# Side-chain requirements for a minibinder against a SpoIIAA-like protein

The target is a SpoIIAA-like protein from Pseudomonadota, possibly one domain of a longer chain.

Target sequence: MPVHWTISHPTRLVVAVAKDEVSIQDIEQYFAGVTAGGAMSYRKIFEIAATARGLDPAGLEKLGARLLYYAQHGQVGPVAIVAPTDESYAQAEIFAKAAKVRRPLAIFREMHEARHWLDAQPVEQPAKS

The starting design is a helical minibinder of 63 residues.

Starting sequence: MSEVERELYALAKEQGITDKEFEALLRFMKRESGDFGENLTRAEMLMIIFQFEDYEKRKRRRQ

Modelled complex:
């Protein structure tokens, strides 16, 4: 599976990595998986690995619009996108422009930058369950 | 050293974990998650590293 993710409920954090042949459906499965896991409001790191390929501009724009569908069920937490190459950085920018969901979003070249930024973000408080 | 341990080591070094800390990371990982097979993903490795760093920071504050 070219997109793998893991959820930590104690720390309210999602870490996801896209690598190798990545389709739009793979990323939609990630959106659905995080939603089903009750973690859409968590802080998230999404890494586009240097080996990732298959993400085109039109598909990334569609993904941005599709996030709104998954976001309608509650608050969406902050996301730090790690995009180490010029290509992946440009891809992340296309997605970010298309993803019109209210939450903090930032794009970084390196994981440690993303972690520092994310540590400075407030932890989202979910509705009482 | 298994292939998973080699990958974890390389990733840990990227995240600034020293050789001495890496031994503690392996003990932390076994304690918190039990035995791992050959199937850790990069996302899971990153999460374990982040949890270890948070645990170490909290431990230092309590002393």
């Amino acid at each position: 599976m070219p997109v793998h993710w893991t959820i930590s409920h104690p720390t309210r954090l999602v870490v996801a990595v896209a690598k190798d042949e990545v389709s739009i459906q793979d990323i939609e499965q990630y959106f659905a998986g995080v939603t089903a896991g009750g973690a859409m409001s968590y802080r998230k790191i999404f890494e586009i690995a240097a080996t990732a390929r298959g993400l085109d501009p039109a598909g990334l724009e569609k993904l941005g619009a599709r996030l709104l569908y998954y976001a309608q069920h509650g608050q969406v937490g902050p996301v730090a996108i790690v995009a180490p190459t010029d290509e992946s950085y440009a891809q992340a920018e296309i997605f970010a422009k298309a993803a019109k969901v209210r939450r903090p979003l930032a794009i970084f070249r390196e994981m440690h930058e993303a972690r520092h930024w994310l540590d400075a973000q407030p932890v989202e408080q979910p509705a009482k369950s | 050293m298994s292939e998973v341990e080699r990958e974890l080591y390389a990733l840990a070094k990227e995240q600034g974990i020293t050789d001495k800390e890496f031994e503690a990371l392996l003990r932390f990982m076994k304690r918190e998650s039990g035995d791992f097979g050959e199937n850790l993903t990069r996302a899971e490795m990153l999460m374990i590293i982040f949890q270890f760093e948070d645990y170490e920071k909290r431990k230092r504050r309590r002393q």

The site spans the target's strand residues His4 to Ser8, Leu13 to Val17, Ile45 and Glu47, the loop at Pro10 and Thr11, and helical Met111, His112 and Arg115. All structures and outcomes here are computed, not measured. Each trial makes substitutions in the parent, the best binder up to that point.

## Helices 1 and 3 across the site

Trial 1 combines T41I, E44Y and F50N, and is predicted to lose heavily on affinity against the starting design. No reliable pose emerges. In the parent, Thr41 rests on target His4, Glu44 on target Thr6, and Phe50 on target Val15, Ile45, Met111 and Arg115. A small, polar asparagine probably cannot cover that largely nonpolar patch, although the other substitutions may contribute.

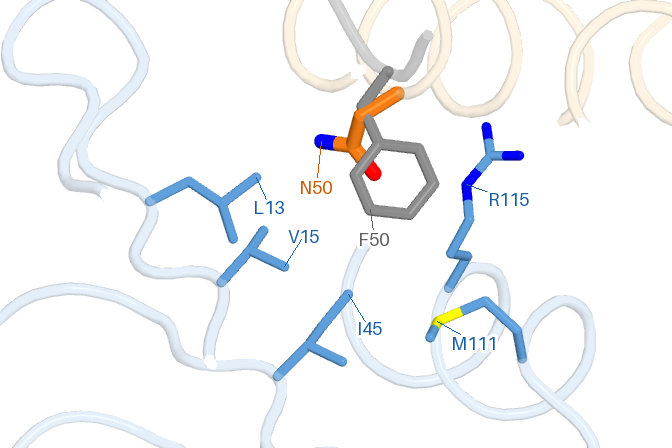
F50N, laid onto the parent's pose near target Val15, Ile45 and Met111, with the old side chain gray, the new one orange and target residues blue. Dashes in these pictures mark polar contacts in a single prediction; only those that persist from model to model count as bonds in the text.

In trial 2, Q15L with Q51E gives stronger predicted binding than the parent. Gln15 in helix 1 lies against target Met111, whereas Leu15 also reaches His112. Glu51 keeps the hydrogen bond that Gln51 makes to target Ser8 and adds packing there. Either gain could outweigh the lost contact between binder Glu44 and target Thr6. Both substitutions are carried forward.

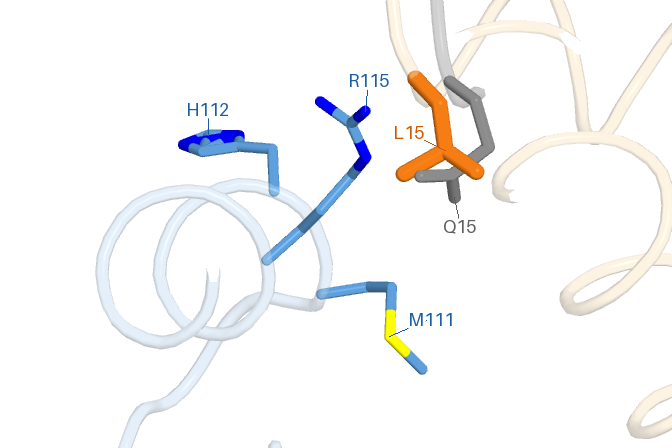
Q15L beside target Met111, His112 and Arg115.

Carrying F50S, E51Q and E53L, the trial 3 binder is severely impaired in predicted binding. Ser50 gives up the ring's nonpolar packing and makes only a backbone hydrogen bond with target Arg115. Leu53 barely reaches that arginine, with which Glu53 forms a salt bridge. Gln51 still bonds to target Ser8, so the likelier causes lie at positions 50 and 53.

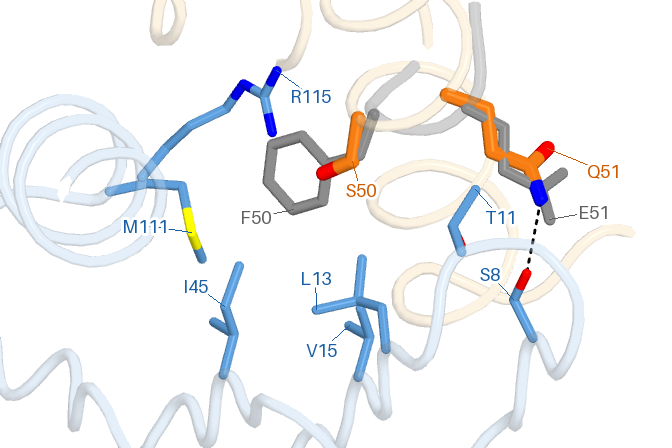
F50S and E51Q with target Ser8, Val15, Ile45, Met111 and Arg115.

With M45L, E53Q and D54F in trial 4, predicted binding improves. Asp54 lies on target Thr11, close to the like charge of target Asp119. Phe54 keeps the packing without that charge, plausibly relieving repulsion. Gln53 trades the salt bridge to target Arg115 for a hydrogen bond, and position 45 has no stable target contact with either side chain. Elsewhere, binder Ala43 gains target Val17 and binder Glu44 regains target Thr6, while binder Lys57 loses a salt bridge to target Asp119. No substitution can be credited alone, and all three enter the new parent.

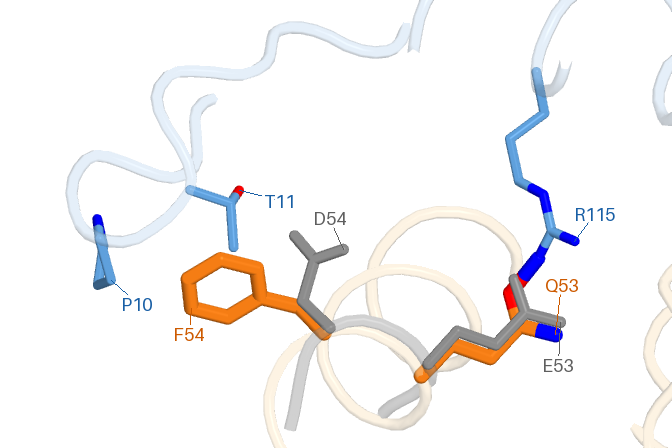
D54F and E53Q near target Pro10, Thr11 and Arg115.

## The periphery and the strand contacts

For trial 5, calculations indicate that I17L with K59R disfavors complex formation, so the parent stays. Neither position holds a lasting target contact before or after. The Ala43 and Glu44 contacts just gained with target Val17 and Thr6 disappear, suggesting an indirect shift whose cause is unclear.

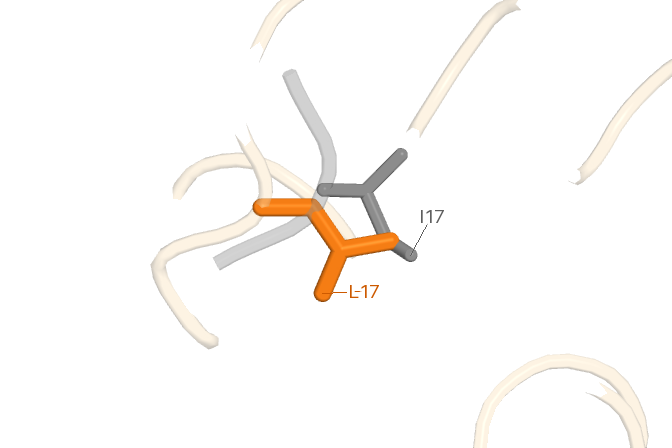
I17L, with no target residue close enough to draw.

The trial 6 pair, K20R and F36I, is probably neutral for predicted binding and is not kept. Position 20 in helix 2 stays positive, position 36 in a loop stays hydrophobic, and neither engages the target steadily.

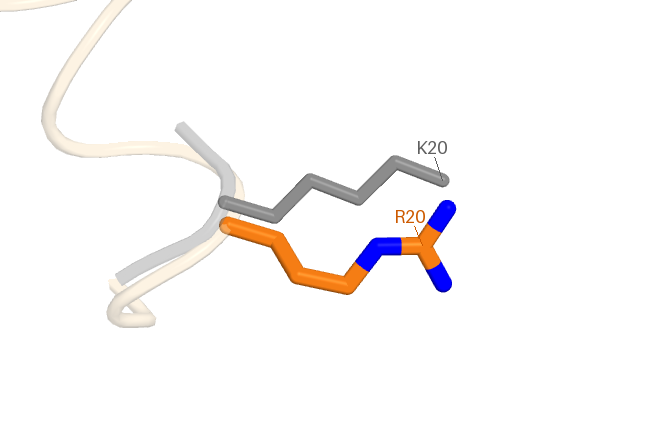
K20R, with no target residue within drawing range.

Trial 7 introduces N39P and F52W, and loses to the parent on predicted affinity. Neither old nor new side chains make sustained contact, yet the binder's Ala43 and Glu44 again release target Val17 and Thr6. A stiffer loop or a larger ring might reposition helix 3, but the contacts do not establish this.

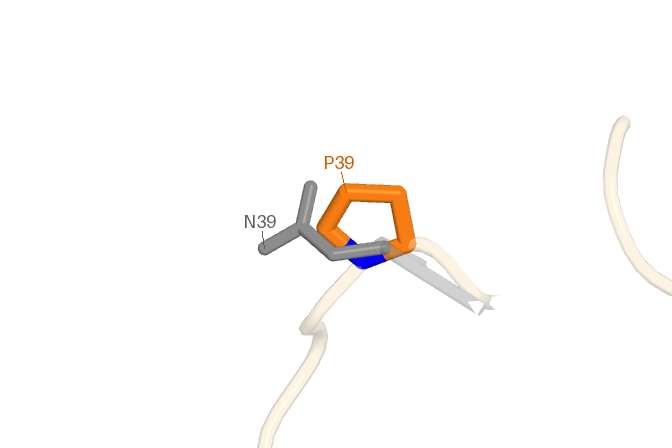
N39P, with no target residue near enough to show.

In trial 8, E44N with M47L is predicted to be weaker than the parent. The shorter Asn44 only grazes target Thr6, on which Glu44 packs. Flexible Met47 spreads across target Thr6, Ile7, Ser8, Leu13, Val14 and Val15, while branched Leu47 misses Ile7 and Val14. Reduced coverage of the strands may be responsible, with neither substitution isolated.

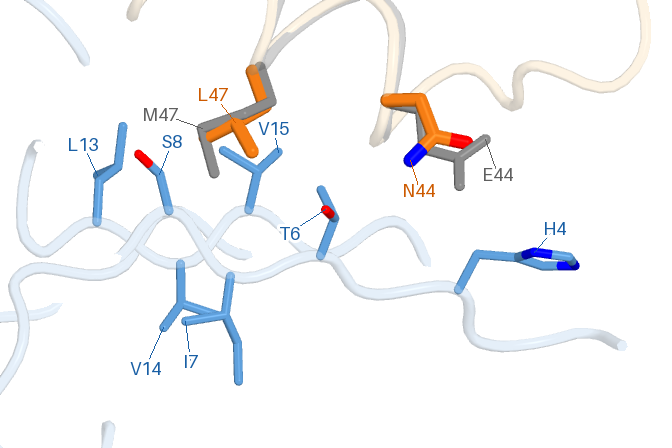
M47L and E44N against target Thr6, Ser8, Leu13 and Val15.

Carrying K30R and R61A, the trial 9 binder is essentially unchanged in predicted binding, and the parent is retained. These positions, in helices 2 and 3, lack stable target contacts in both designs.

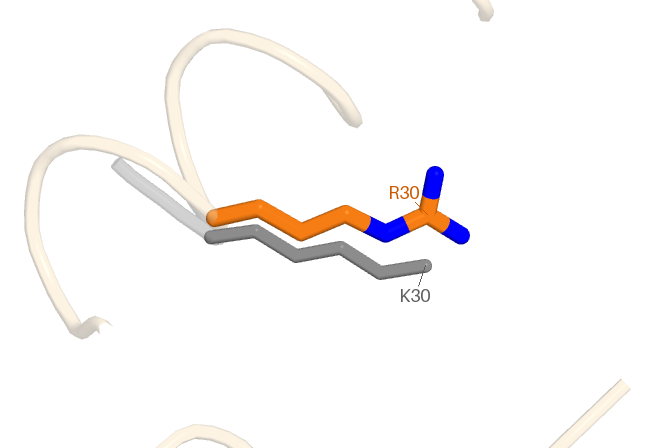
K30R, with no target residue close enough to appear.

## Helix 3 and its flanking contacts

With E44Q, L46F and M47E in trial 10, predicted binding weakens. Gln44 preserves packing on target Thr6, and Phe46 adds target Val17 to the Val15 and Met111 covered by Leu46, though binder Ala43 loses Val17. The binder's new Glu47 hydrogen-bonds to target Thr6 but abandons methionine's contacts with target Ile7, Leu13, Val14 and Val15. A carboxylate is likely a poor match for this greasy surface.

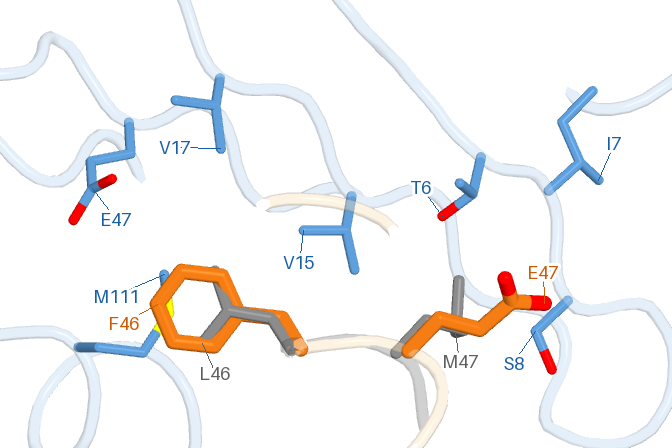
M47E and L46F near target Thr6, Val15, Val17 and Met111.

For trial 11, calculations indicate that E14Q, F50W and E51D strongly disfavor complex formation. Trp50 keeps target Leu13, Ile45 and Arg115 but loses Val15 and Met111, suggesting that shape matters here as well as hydrophobicity. Asp51, shorter than glutamate, loses the hydrogen bond to target Ser8. Position 14 is marginal, with Glu14 brushing target Met111 and His112, and Gln14 only His112.

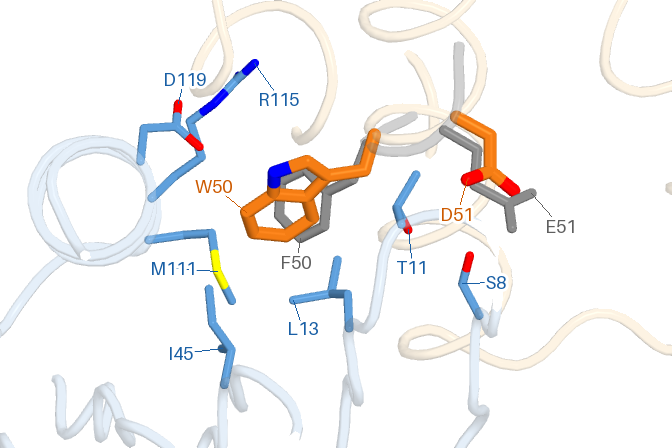
F50W and E51D among target Ser8, Leu13, Ile45, Met111 and Arg115.

The trial 12 set, E14T, L15I and A43K, probably makes a far worse binder by the same predictions. Ala43 sits on target Val15 and Val17, whereas the long, charged Lys43 lies on target His4, Trp5 and Thr6. It may displace binder Thr41 and Glu44, which lose their contacts there. Ile15 keeps target Met111 but not His112, which Thr14 only skims.

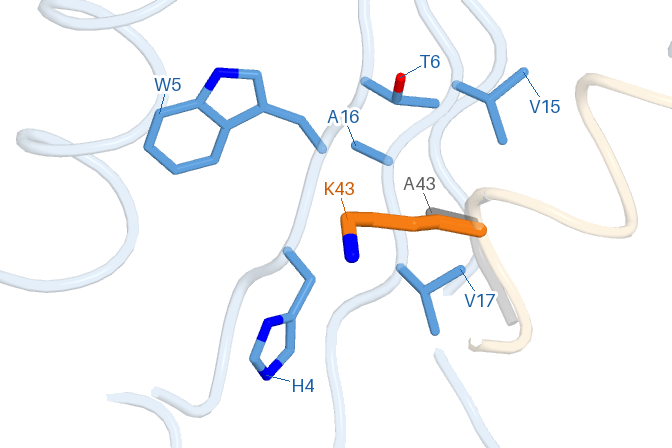
A43K with target His4, Trp5, Thr6, Val15 and Val17.

Trial 13 pairs R42H with M47F and loses heavily on predicted affinity. The model finds no dependable pose. The parent's Arg42 packs on target Val17 and forms a salt bridge with target Glu47, which a shorter, mostly neutral histidine is unlikely to reproduce. A rigid ring may also fit poorly where Met47 lies along the strands.

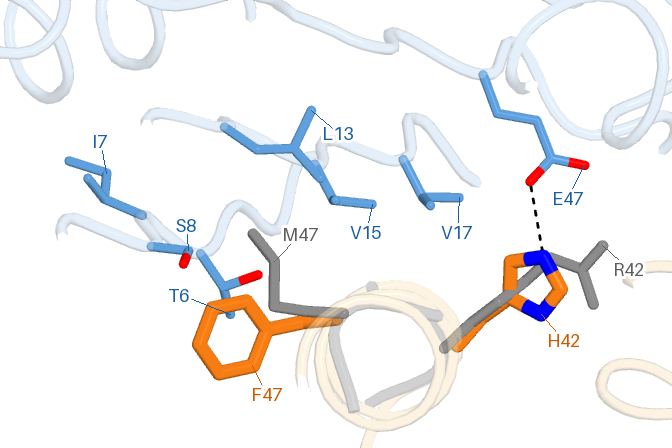
M47F and R42H near target Thr6, Leu13, Val15, Val17 and Glu47.

In trial 14, L15Y, M47Y and F54M together are predicted to be much weaker than the parent. Placement is again uncertain, leaving no new contacts to interpret. The substitutions affect packing on target Met111 and His112, the strands, and Thr11, respectively. An aromatic at binder position 47 is shared with trial 13, which suggests, without proving, that a ring is too bulky there.

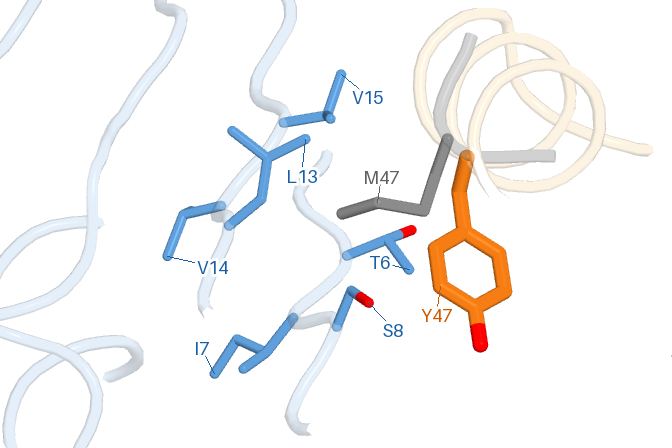
M47Y beside target Thr6, Ser8, Leu13 and Val15.

## The edges near target His4 and His112

Carrying E14N and T41L, the trial 15 binder is greatly impaired in predicted binding. It has no well-defined pose. In the parent, Glu14 makes only glancing contact with target Met111 and His112, and loop residue Thr41 rests on target His4. These modest contacts do not explain so large a loss.

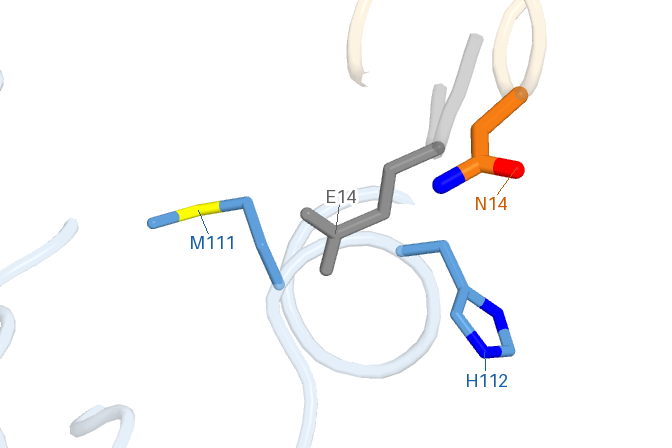
E14N, laid onto the parent's pose near target Met111 and His112.

With T41N and M47I in trial 16, predicted binding holds steady, and the parent stays. Asn41 packs on target His4 as threonine does. Ile47 misses target Ile7 and Val14, just like Leu47, so losing those contacts need not be costly. Binder Ala43 and Phe50 release target Val17 and Met111, respectively. In possible compensation, binder Glu14 packs on target His112 and hydrogen-bonds to its backbone, despite approaching the like charge of target Glu110.

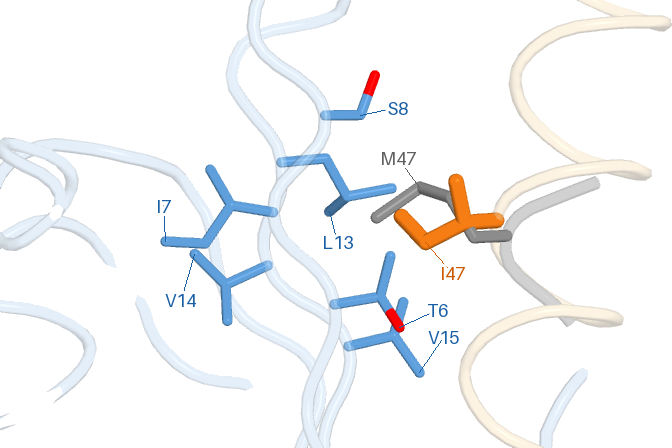
M47I against target Thr6, Ser8, Leu13 and Val15.

For trial 17, calculations indicate that E14P, A43M and L46R strongly disfavor complex formation. No trustworthy pose results. Met43 adds bulk where alanine meets target Val15 and Val17, Arg46 puts charge where leucine meets target Val15 and Met111, and Pro14 may distort helix 1. Any of these could account for the loss.

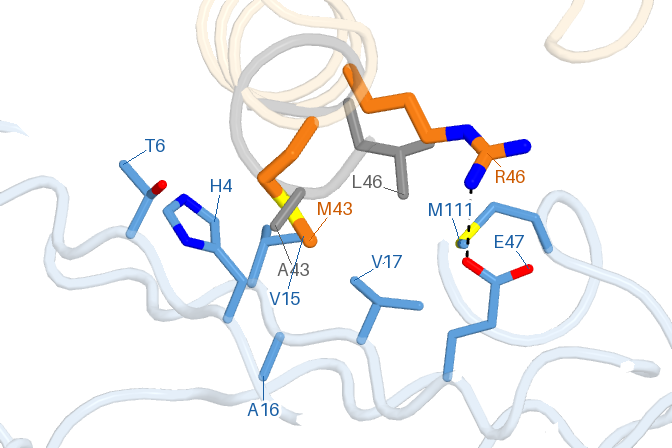
A43M and L46R near target Val15, Val17 and Met111.

The trial 18 pair, L15A and E44F, is predicted to give a much poorer binder. Its position on the target is unresolved. Alanine probably cannot span target Met111 and His112 as Leu15 does, and Phe44 may crowd target Thr6, as might Tyr44 in trial 1.

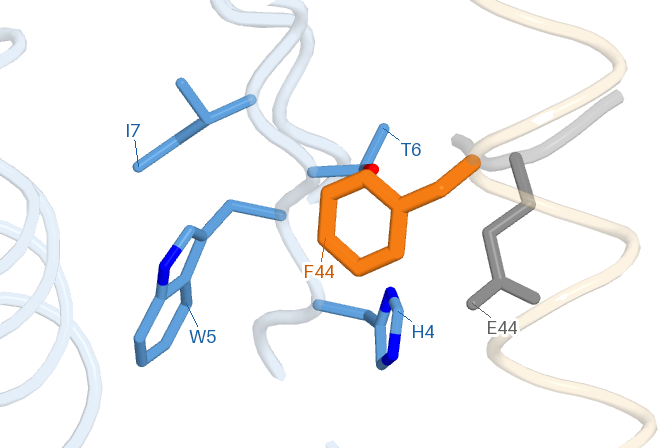
E44F, laid onto the parent's pose beside target His4, Trp5, Thr6 and Ile7.

## The interface as a whole

The best design is the trial 4 variant, carrying Q15L, M45L, Q51E, E53Q and D54F. It is predicted to bind far better than the starting design, and its interface is modelled with confidence.

Final sequence: MSEVERELYALAKELGITDKEFEALLRFMKRESGDFGENLTRAELLMIIFEFQFYEKRKRRRQ

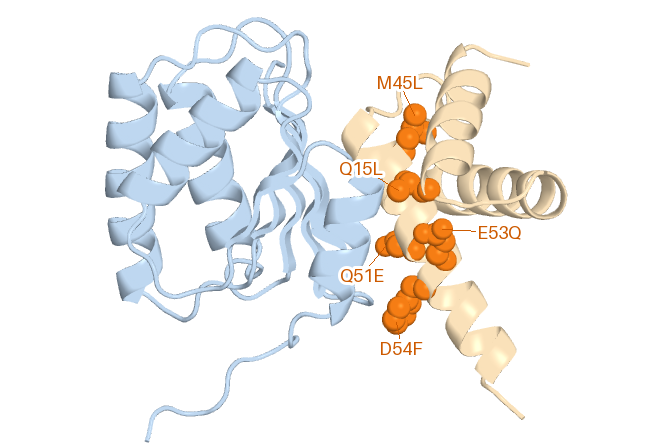
The final complex, with the target pale blue, the binder pale orange and side chains that differ from the start as orange spheres.

The predictions favor a nonpolar face on binder helix 3, centered on target Val15. It consists of a small Ala43, a hydrophobic Leu46, a methionine at 47 across the strands (isoleucine is tolerated alongside Asn41), and Phe50 reaching target Leu13, Ile45 and Met111. Binder Leu15 extends this packing to target His112, and binder Phe54 covers target Thr11.

Around that core, they favor polar side chains with sufficient reach: Arg42 for target Glu47, Glu44 for target Thr6, Glu51 for target Ser8 and Gln53 for target Arg115. A small polar residue at 41 suits target His4.

Since every trial combines substitutions, the cautions are inferences. The predictions argue against long side chains at binder position 43, charge at 46 or 47, aromatics at 44 or 47, small polar residues or tryptophan at 50, and shortening at 15, 42 or 51. Even positions without target contacts warrant care, as changing them can lower predicted affinity.